Researcher: The target is a bacterial YcgN family cysteine cluster protein.

Target sequence: MDKYFWEIKSLHEMTETEWESLCDGCSMCCLEKIEYEDTGEVLYTCVACMHLDITDCSCKEYKNRFISTNCKKITAENILDMKWLPDTCAYKTIAEGRSLEWWHPLISGDKNTIHDAGISISNIAISGKYIHPDDLESYVIQVN

Starting nanobody, numbered sequentially: EVQLVESGGGLVQAGGSLRLSCVASGITRGIALMAWYRQPPGNERDWVATILLNNPKYADSVKGRFTVSRDNAKNTLYLQMNSLEPEDTATYYCWDFFRAIWGQGTLVTVSS

Computed backbone of the complex, before any changes:
Amino acid sequence: MDKYFWEIKSLHEMTETEWESLCDGCSMCCLEKIEYEDTGEVLYTCVACMHLDITDCSCKEYKNRFISTNCKKITAENILDMKWLPDTCAYKTIAEGRSLEWWHPLISGDKNTIHDAGISISNIAISGKYIHPDDLESYVIQVN
Amino acid sequence: EVQLVESGGGLVQAGGSLRLSCVASGITRGIALMAWYRQPPGNERDWVATILLNNPKYADSVKGRFTVSRDNAKNTLYLQMNSLEPEDTATYYCWDFFRAIWGQGTLVTVSS
Repeated sequence: MDKYFWEIKSLHEMTETEWESLCDGCSMCCLEKIEYEDTGEVLYTCVACMHLDITDCSCKEYKNRFISTNCKKITAENILDMKWLPDTCAYKTIAEGRSLEWWHPLISGDKNTIHDAGISISNIAISGKYIHPDDLESYVIQVN
Repeated sequence: EVQLVESGGGLVQAGGSLRLSCVASGITRGIALMAWYRQPPGNERDWVATILLNNPKYADSVKGRFTVSRDNAKNTLYLQMNSLEPEDTATYYCWDFFRAIWGQGTLVTVSS
């Protein structure tokens, strides 16, 4: 009956509020990464950004994350070029024309569904708050 | 292309055990973040367990009875199911978080 805004709008037609609401809170992009400049290879770790609360996957610096952290802004213009993003990322899902999954807050109406559905890194990742950057290689997860 | 194939389902009496496997093919670096889900007949798909490397988490309904594990050399995710109950009857699916792919599913039927 009623269509969702992401089904009728192109990515660039979305308001800032609509764009921000597409994030499902899985927080996989908040996992610290190691990028090798000579090969361009990006390896994920199981260590979450120090600003992420790993119990509820909320970012303590959300409003200032692009100013006070190394967080990368995901935009309609760059989403398809961010090859390192997991294919499960909701922004990538929409950009590639795939449907949002049942756990997504915009589908379920509840921000906690993604955590109860086991999709987020809540309570499974290691907080980066006390992990020295030089130690990150010890936490690499083996994915491409 | 990456594919996930579940196996090990079948008919089992309540109190029994089964071990499910999810074999990932087309992968060069192995599996790291995977999950098991199940869909009971006529119901929605429910989360069962997630594993990040060797760090698992479980739905409350299966804690203490189910164990998720992985064998990276075989690119295989396992679900050891013990003390099975009729409410565990479902089609079980594996999910790869980074690649956004589901397996085809394997049916588990637990008779009372």

Modeller: Every structure and binding effect here is predicted by computation, not measured.

Researcher: How does P56A in the binder's CDR2 affect binding strength?

Modeller: Predicted binding strength decreases. P56 has no consistent contact with the target, yet the alanine variant has no reliable pose. The contacts don't explain this, and the starting design remains the running best.

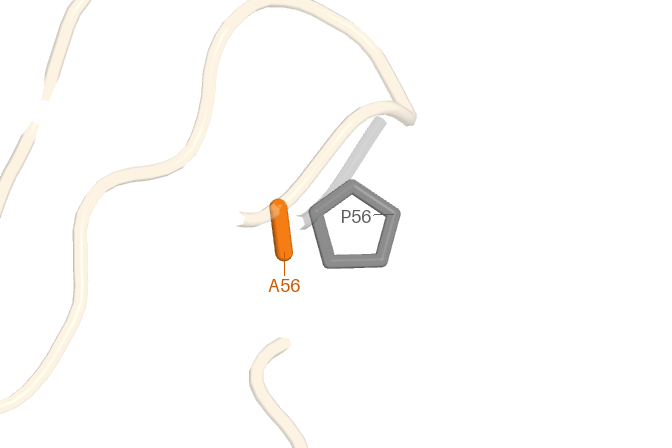
P56A, with no target residue near enough to draw; close-ups show old side chains in gray, new ones in orange and target residues in blue. These views use one predicted model apiece and draw its polar contacts as dashes; some don't hold up in repeat predictions, and the text doesn't count them.

Researcher: What do you expect from L53F with F98T, relative to the running best?

Modeller: Binding is likely much impaired. L53 in CDR2 rests on target I141. F98 in CDR3 lies against target M28, Y44, P86, I141 and V143, and forms a backbone hydrogen bond with D87. The variant's placement is uncertain. Threonine may be too small and polar for that hydrophobic patch, but either change could be responsible.

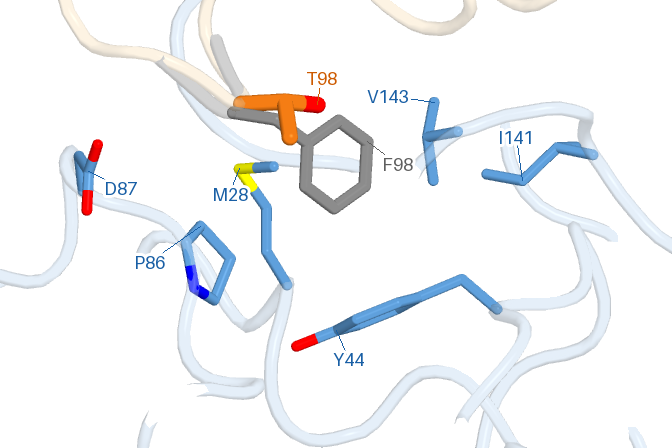
F98T overlaid on the earlier pose, with target M28, Y44, P86, D87, I141 and V143.

Researcher: Is L52Y an upgrade?

Modeller: No, it's a large predicted downgrade. L52 in CDR2 nestles against target C46, I124 and I141, and with tyrosine no dependable complex emerges. The larger, hydroxyl-bearing ring probably fits poorly among those nonpolar side chains.

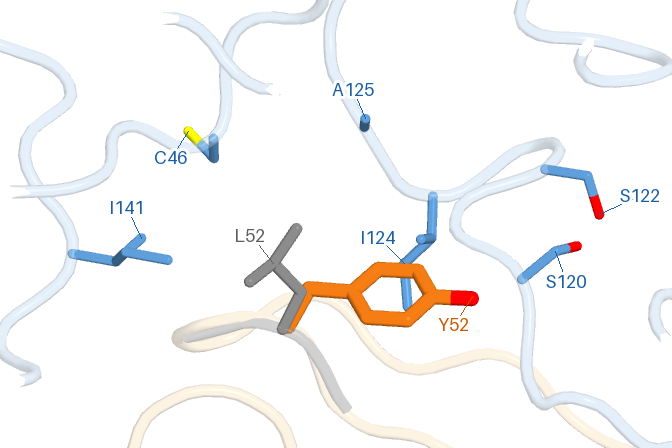
L52Y overlaid on the earlier pose, near target C46, I124 and I141.

Researcher: What's the likely effect of G30L?

Modeller: Likely a large loss in binding. G30 in CDR1 only grazes target Q142, and the leucine variant has no clear docking position. The loop may need glycine's backbone freedom or lack room for a side chain.

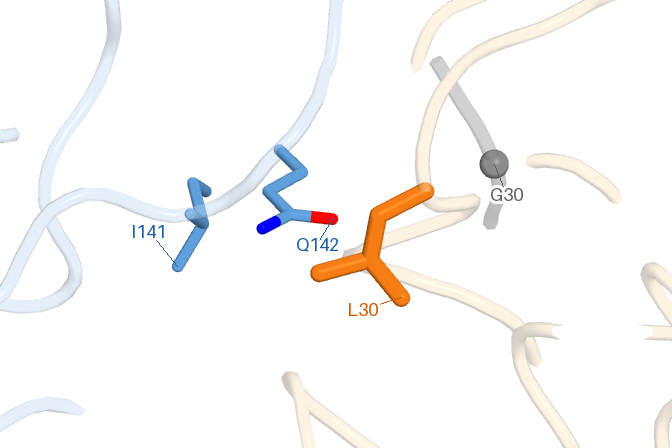
G30L overlaid on the earlier pose, beside target I141 and Q142.

Researcher: What impact does W95Y have?

Modeller: Predicted binding strength drops sharply. W95 in CDR3 leans on target T88 and W103, whereas the tyrosine variant cannot be placed reliably. Tyrosine is still aromatic, so tryptophan's broader double ring may be what this surface needs.

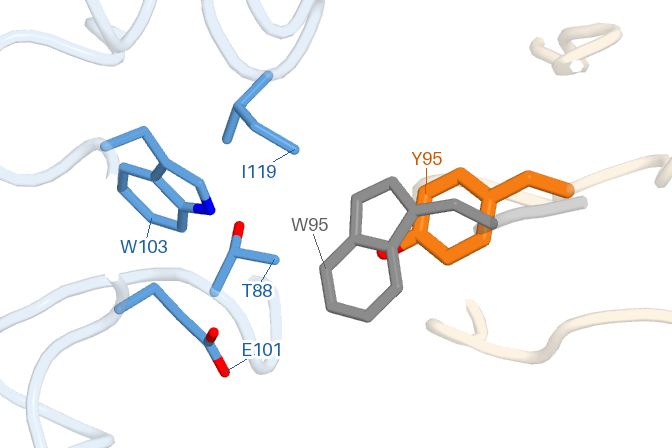
W95Y with target T88, E101, W103 and I119.

Researcher: How should R29Y with A100V compare with the running best?

Modeller: Binding is likely far weaker, with no trustworthy pose. R29 in CDR1 forms a salt bridge with target E41 and touches Q142, while A100 in CDR3 sits against target D87 and T88. Tyrosine removes the charge and valine adds branched bulk, but their effects can't be separated.

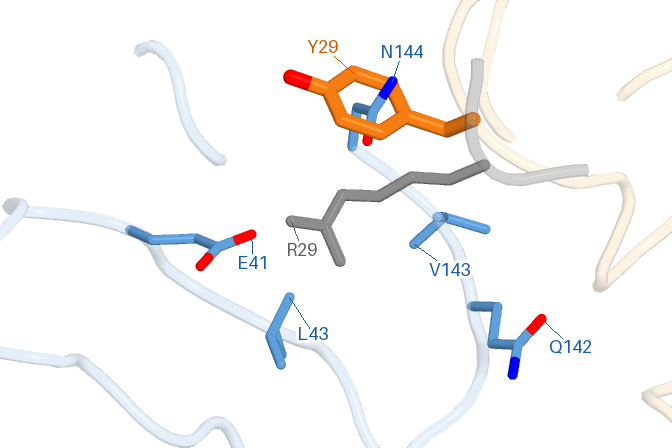
R29Y overlaid on the earlier pose, near target E41 and Q142.

Researcher: Does L53G improve on the running best?

Modeller: Yes, it's a predicted upgrade and becomes the running best. Leucine presses on target I141, while glycine only brushes it. The binder's L52 gains contact with target A125, and its F98 loses contact with I141. Removing the side chain may let CDR2 settle more comfortably against the target.

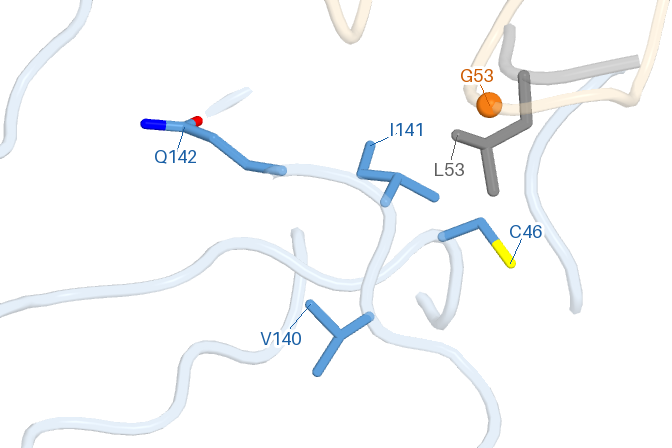
L53G with target C46, V140, I141 and Q142.

Researcher: What is G53D likely to do?

Modeller: It likely costs a great deal of binding. Glycine skims target I141, and aspartate leaves the complex poorly defined. A charge beside that hydrophobic residue may be unfavorable, as may the loss of glycine's flexibility.

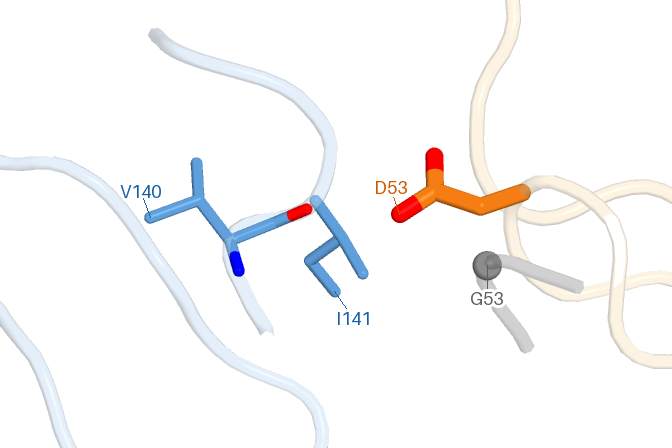
G53D beside target V140 and I141.

Researcher: How do G30D and A32P together affect binding strength?

Modeller: It falls steeply in the prediction. In the running best, G30 makes a backbone hydrogen bond with target V143, and A32 rests against target I141 and Q142. The variant finds no convincing pose. Both changes restrict the CDR1 backbone, so either might pull the loop out of position.

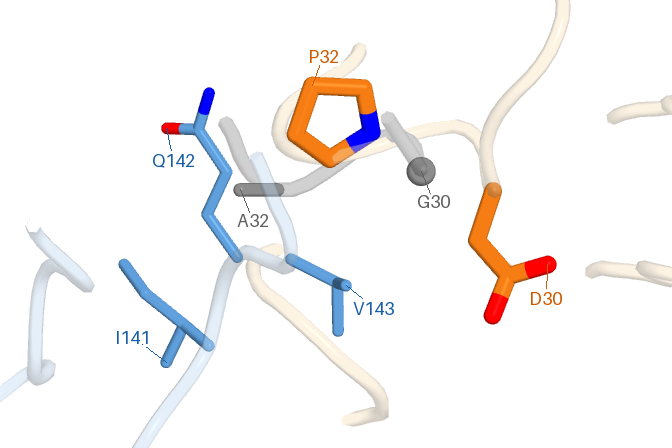
G30D and A32P with target I141, Q142 and V143.

Researcher: What outcome do you expect for A100N?

Modeller: Binding is likely severely impaired. Alanine's methyl group tucks against target D87 and T88, while the asparagine variant has no assured placement. This change stands alone, so it suggests little tolerance there for a larger, polar side chain.

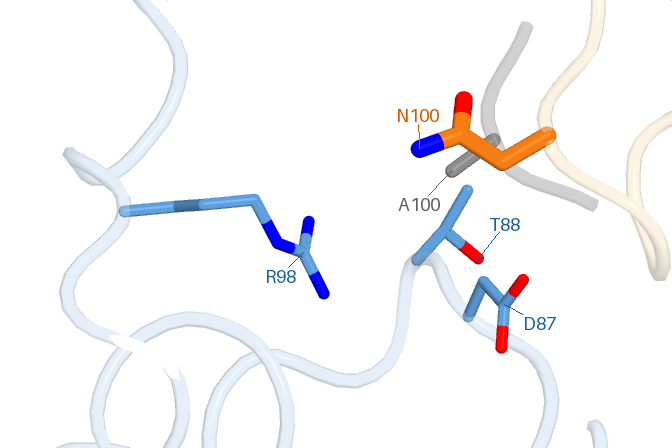
A100N with target D87, T88 and R98.

Researcher: Is L33Q with F97L an upgrade?

Modeller: No, it's a major predicted downgrade, with the docking unresolved. L33 in CDR1 touches target M28. F97 in CDR3 lies against target M28 and I119, and its backbone hydrogen-bonds to T88. One change adds polarity near the methionine and the other removes a flat ring, and either could matter.

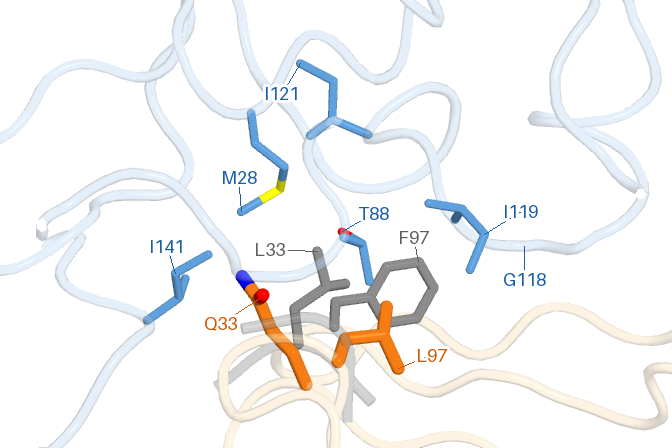
L33Q and F97L with target M28, T88 and I119.

Researcher: What's the likely effect of F97Y with F98Y?

Modeller: Likely a heavy loss in binding. Both phenylalanines contact target M28, with F97 also reaching I119 and F98 reaching Y44 and P86. Each change adds only a hydroxyl, yet no reliable pose remains. At least one site may lack room for that group, or a hydrogen-bond partner.

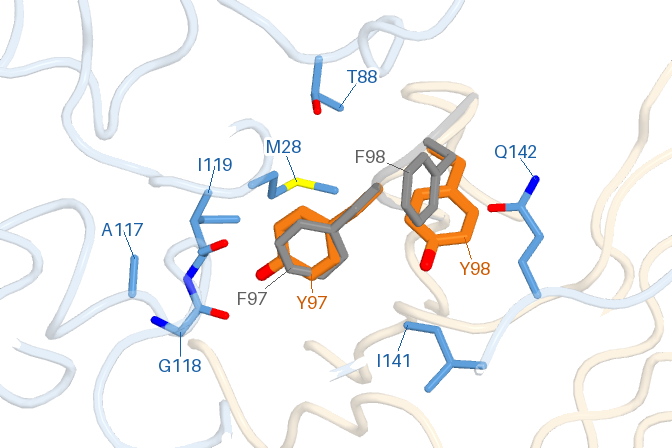
F97Y and F98Y overlaid on the earlier pose, near target M28, T88, I119 and I141.

Researcher: What impact do R29S and F97H have together?

Modeller: Predicted binding strength increases, making this the running best. R29 has a salt bridge to target E41 and a hydrogen bond to the V42 backbone. Serine gives up both and just grazes target Q142, V143 and N144. H97 keeps phenylalanine's contacts with target M28 and I119 and its backbone bond to T88, and adds packing and another hydrogen bond with T88. A compact, polar ring plausibly suits that threonine, though neither change can take the credit alone.

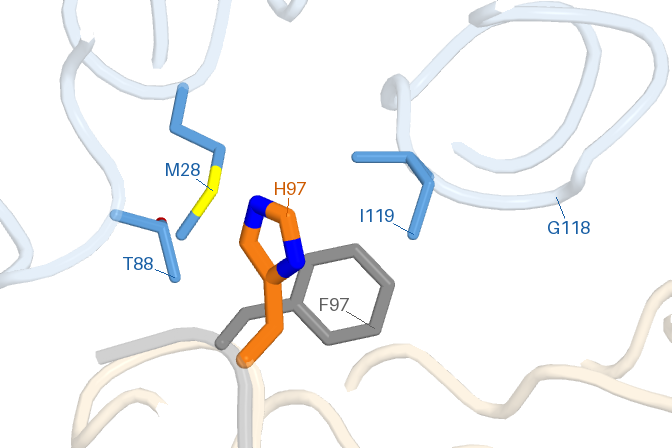
F97H with target M28, T88, G118 and I119.

Researcher: How should G53L with H97F compare with the running best?

Modeller: Binding is likely much poorer. Leucine restores bulk where glycine skims target I141, and phenylalanine cannot make histidine's side-chain hydrogen bond to target T88. This variant is simply the starting design plus R29S, and its uncertain pose suggests that serine is no help on its own.

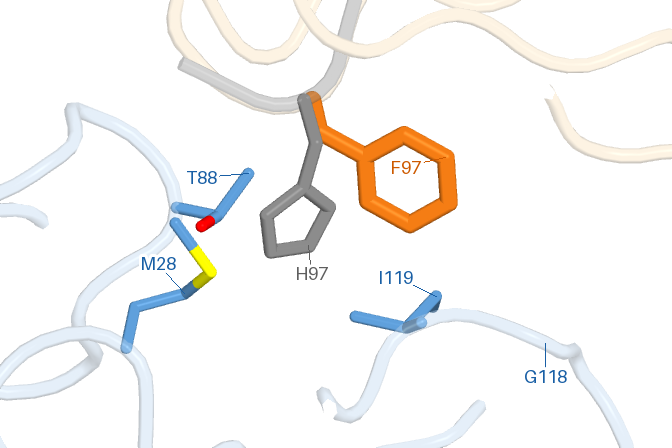
H97F with target M28, T88, G118 and I119.

Researcher: Is G53R an upgrade?

Modeller: No, it's a steep predicted downgrade. Glycine's light touch on target I141 gives way to a complex that can't be placed with confidence. Arginine and aspartate both fare badly here, which points to size or charge of either sign as the problem.

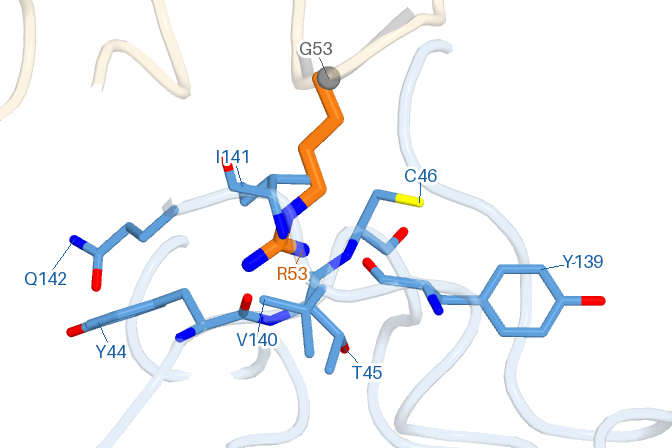
G53R overlaid on the earlier pose, near target Y44, C46, V140 and I141.

Researcher: What's the likely effect of L33G with P56A?

Modeller: Likely a gain in binding, and both carry into the running best. G33 gives up leucine's contact with target M28, while position 56 only brushes target I124 with either residue. Elsewhere, binder W95 gains contact with target E101, binder F98 with target I141, and the binder's framework W102 with target W103. Binder H97 loses its packing on target M28 and T88 and its extra hydrogen bond to T88.

Trimming position 33 may let these rings resettle. P56A alone is predicted to hurt the starting design, so either L33G outweighs it or its effect depends on the surrounding changes.

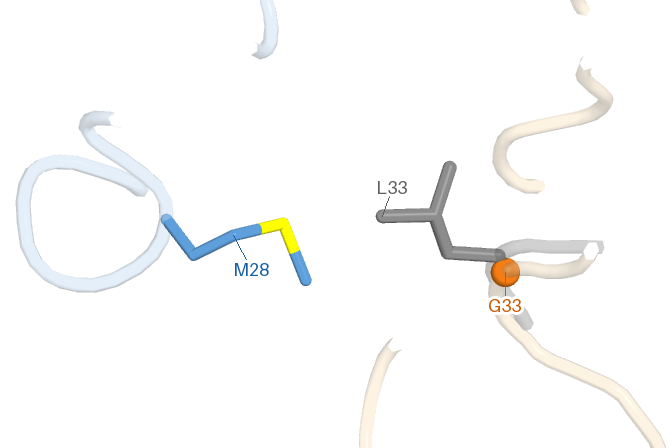
L33G beside target M28.

Researcher: How does N55L with F98Y affect binding strength?

Modeller: Predicted strength decreases greatly, and the pose becomes unreliable. N55 in CDR2 hydrogen-bonds to the backbone of target I124, which a leucine side chain cannot do. Tyrosine brings a hydroxyl to where F98 meets target M28, Y44, P86 and I141. Either change could account for the loss.

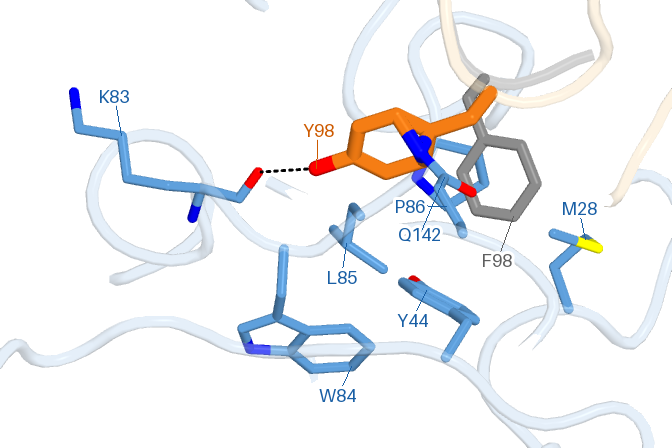
F98Y with target M28, Y44, W84 and P86.

Researcher: What do you expect from I31F with F98R?

Modeller: Binding is likely strongly impaired, with no well-defined complex. I31 in CDR1 makes only glancing contact with target I141, and phenylalanine adds bulk there. Arginine puts a charge into F98's hydrophobic patch around target M28, Y44 and P86. That seems the likelier cause, but it isn't isolated.

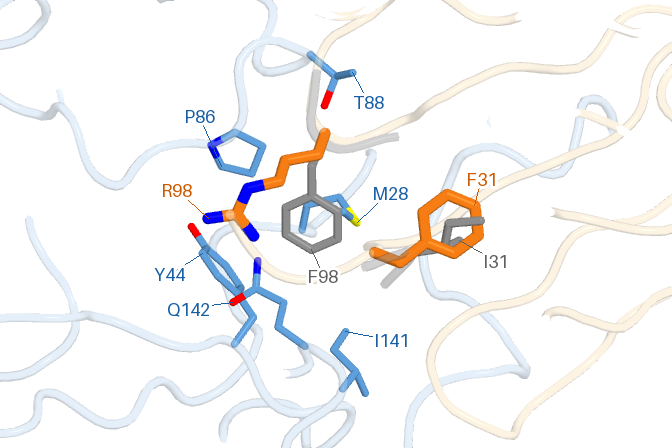
I31F and F98R overlaid on the earlier pose, near target M28, Y44, P86 and I141.

Researcher: Which design is best overall?

Modeller: The one carrying R29S, L33G, L53G, P56A and F97H. It is predicted to bind far better than the start, with a confidently modelled interface.

Final sequence: EVQLVESGGGLVQAGGSLRLSCVASGITSGIAGMAWYRQPPGNERDWVATILGNNAKYADSVKGRFTVSRDNAKNTLYLQMNSLEPEDTATYYCWDHFRAIWGQGTLVTVSS

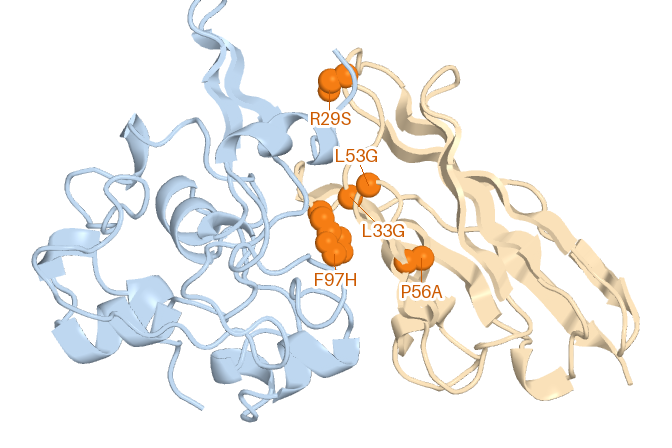
The final complex, with the target in pale blue, the binder in pale orange and side chains that differ from the start as orange spheres.

Researcher: What does this target want from a binder?

Modeller: In CDR3, the predictions favor tryptophan at 95 against target T88, E101 and W103, and a small alanine at 100 against D87 and T88. Histidine at 97 sits against target I119 and holds a backbone bond to T88. Phenylalanine at 98 covers target M28, Y44, P86 and I141. Every variant replacing it scores far worse, although each also carries a second change.

In CDR2, they favor leucine at 52 against target L31, C46, I124 and I141, with glycine beside it at 53. Binder T50, N55 and K57 hydrogen-bond to the target backbone between G118 and I124, while framework Y37 and W47 meet target A117. Of these, only N55 is ever varied.

In CDR1, small residues are favored, with glycine at 30 and, alongside the other changes, serine at 29 and glycine at 33. The salt bridge to target E41 appears dispensable in that setting. The predictions argue against bulk at 30, tyrosine at 52 or 95, charged side chains at 53, and a larger polar residue at 100.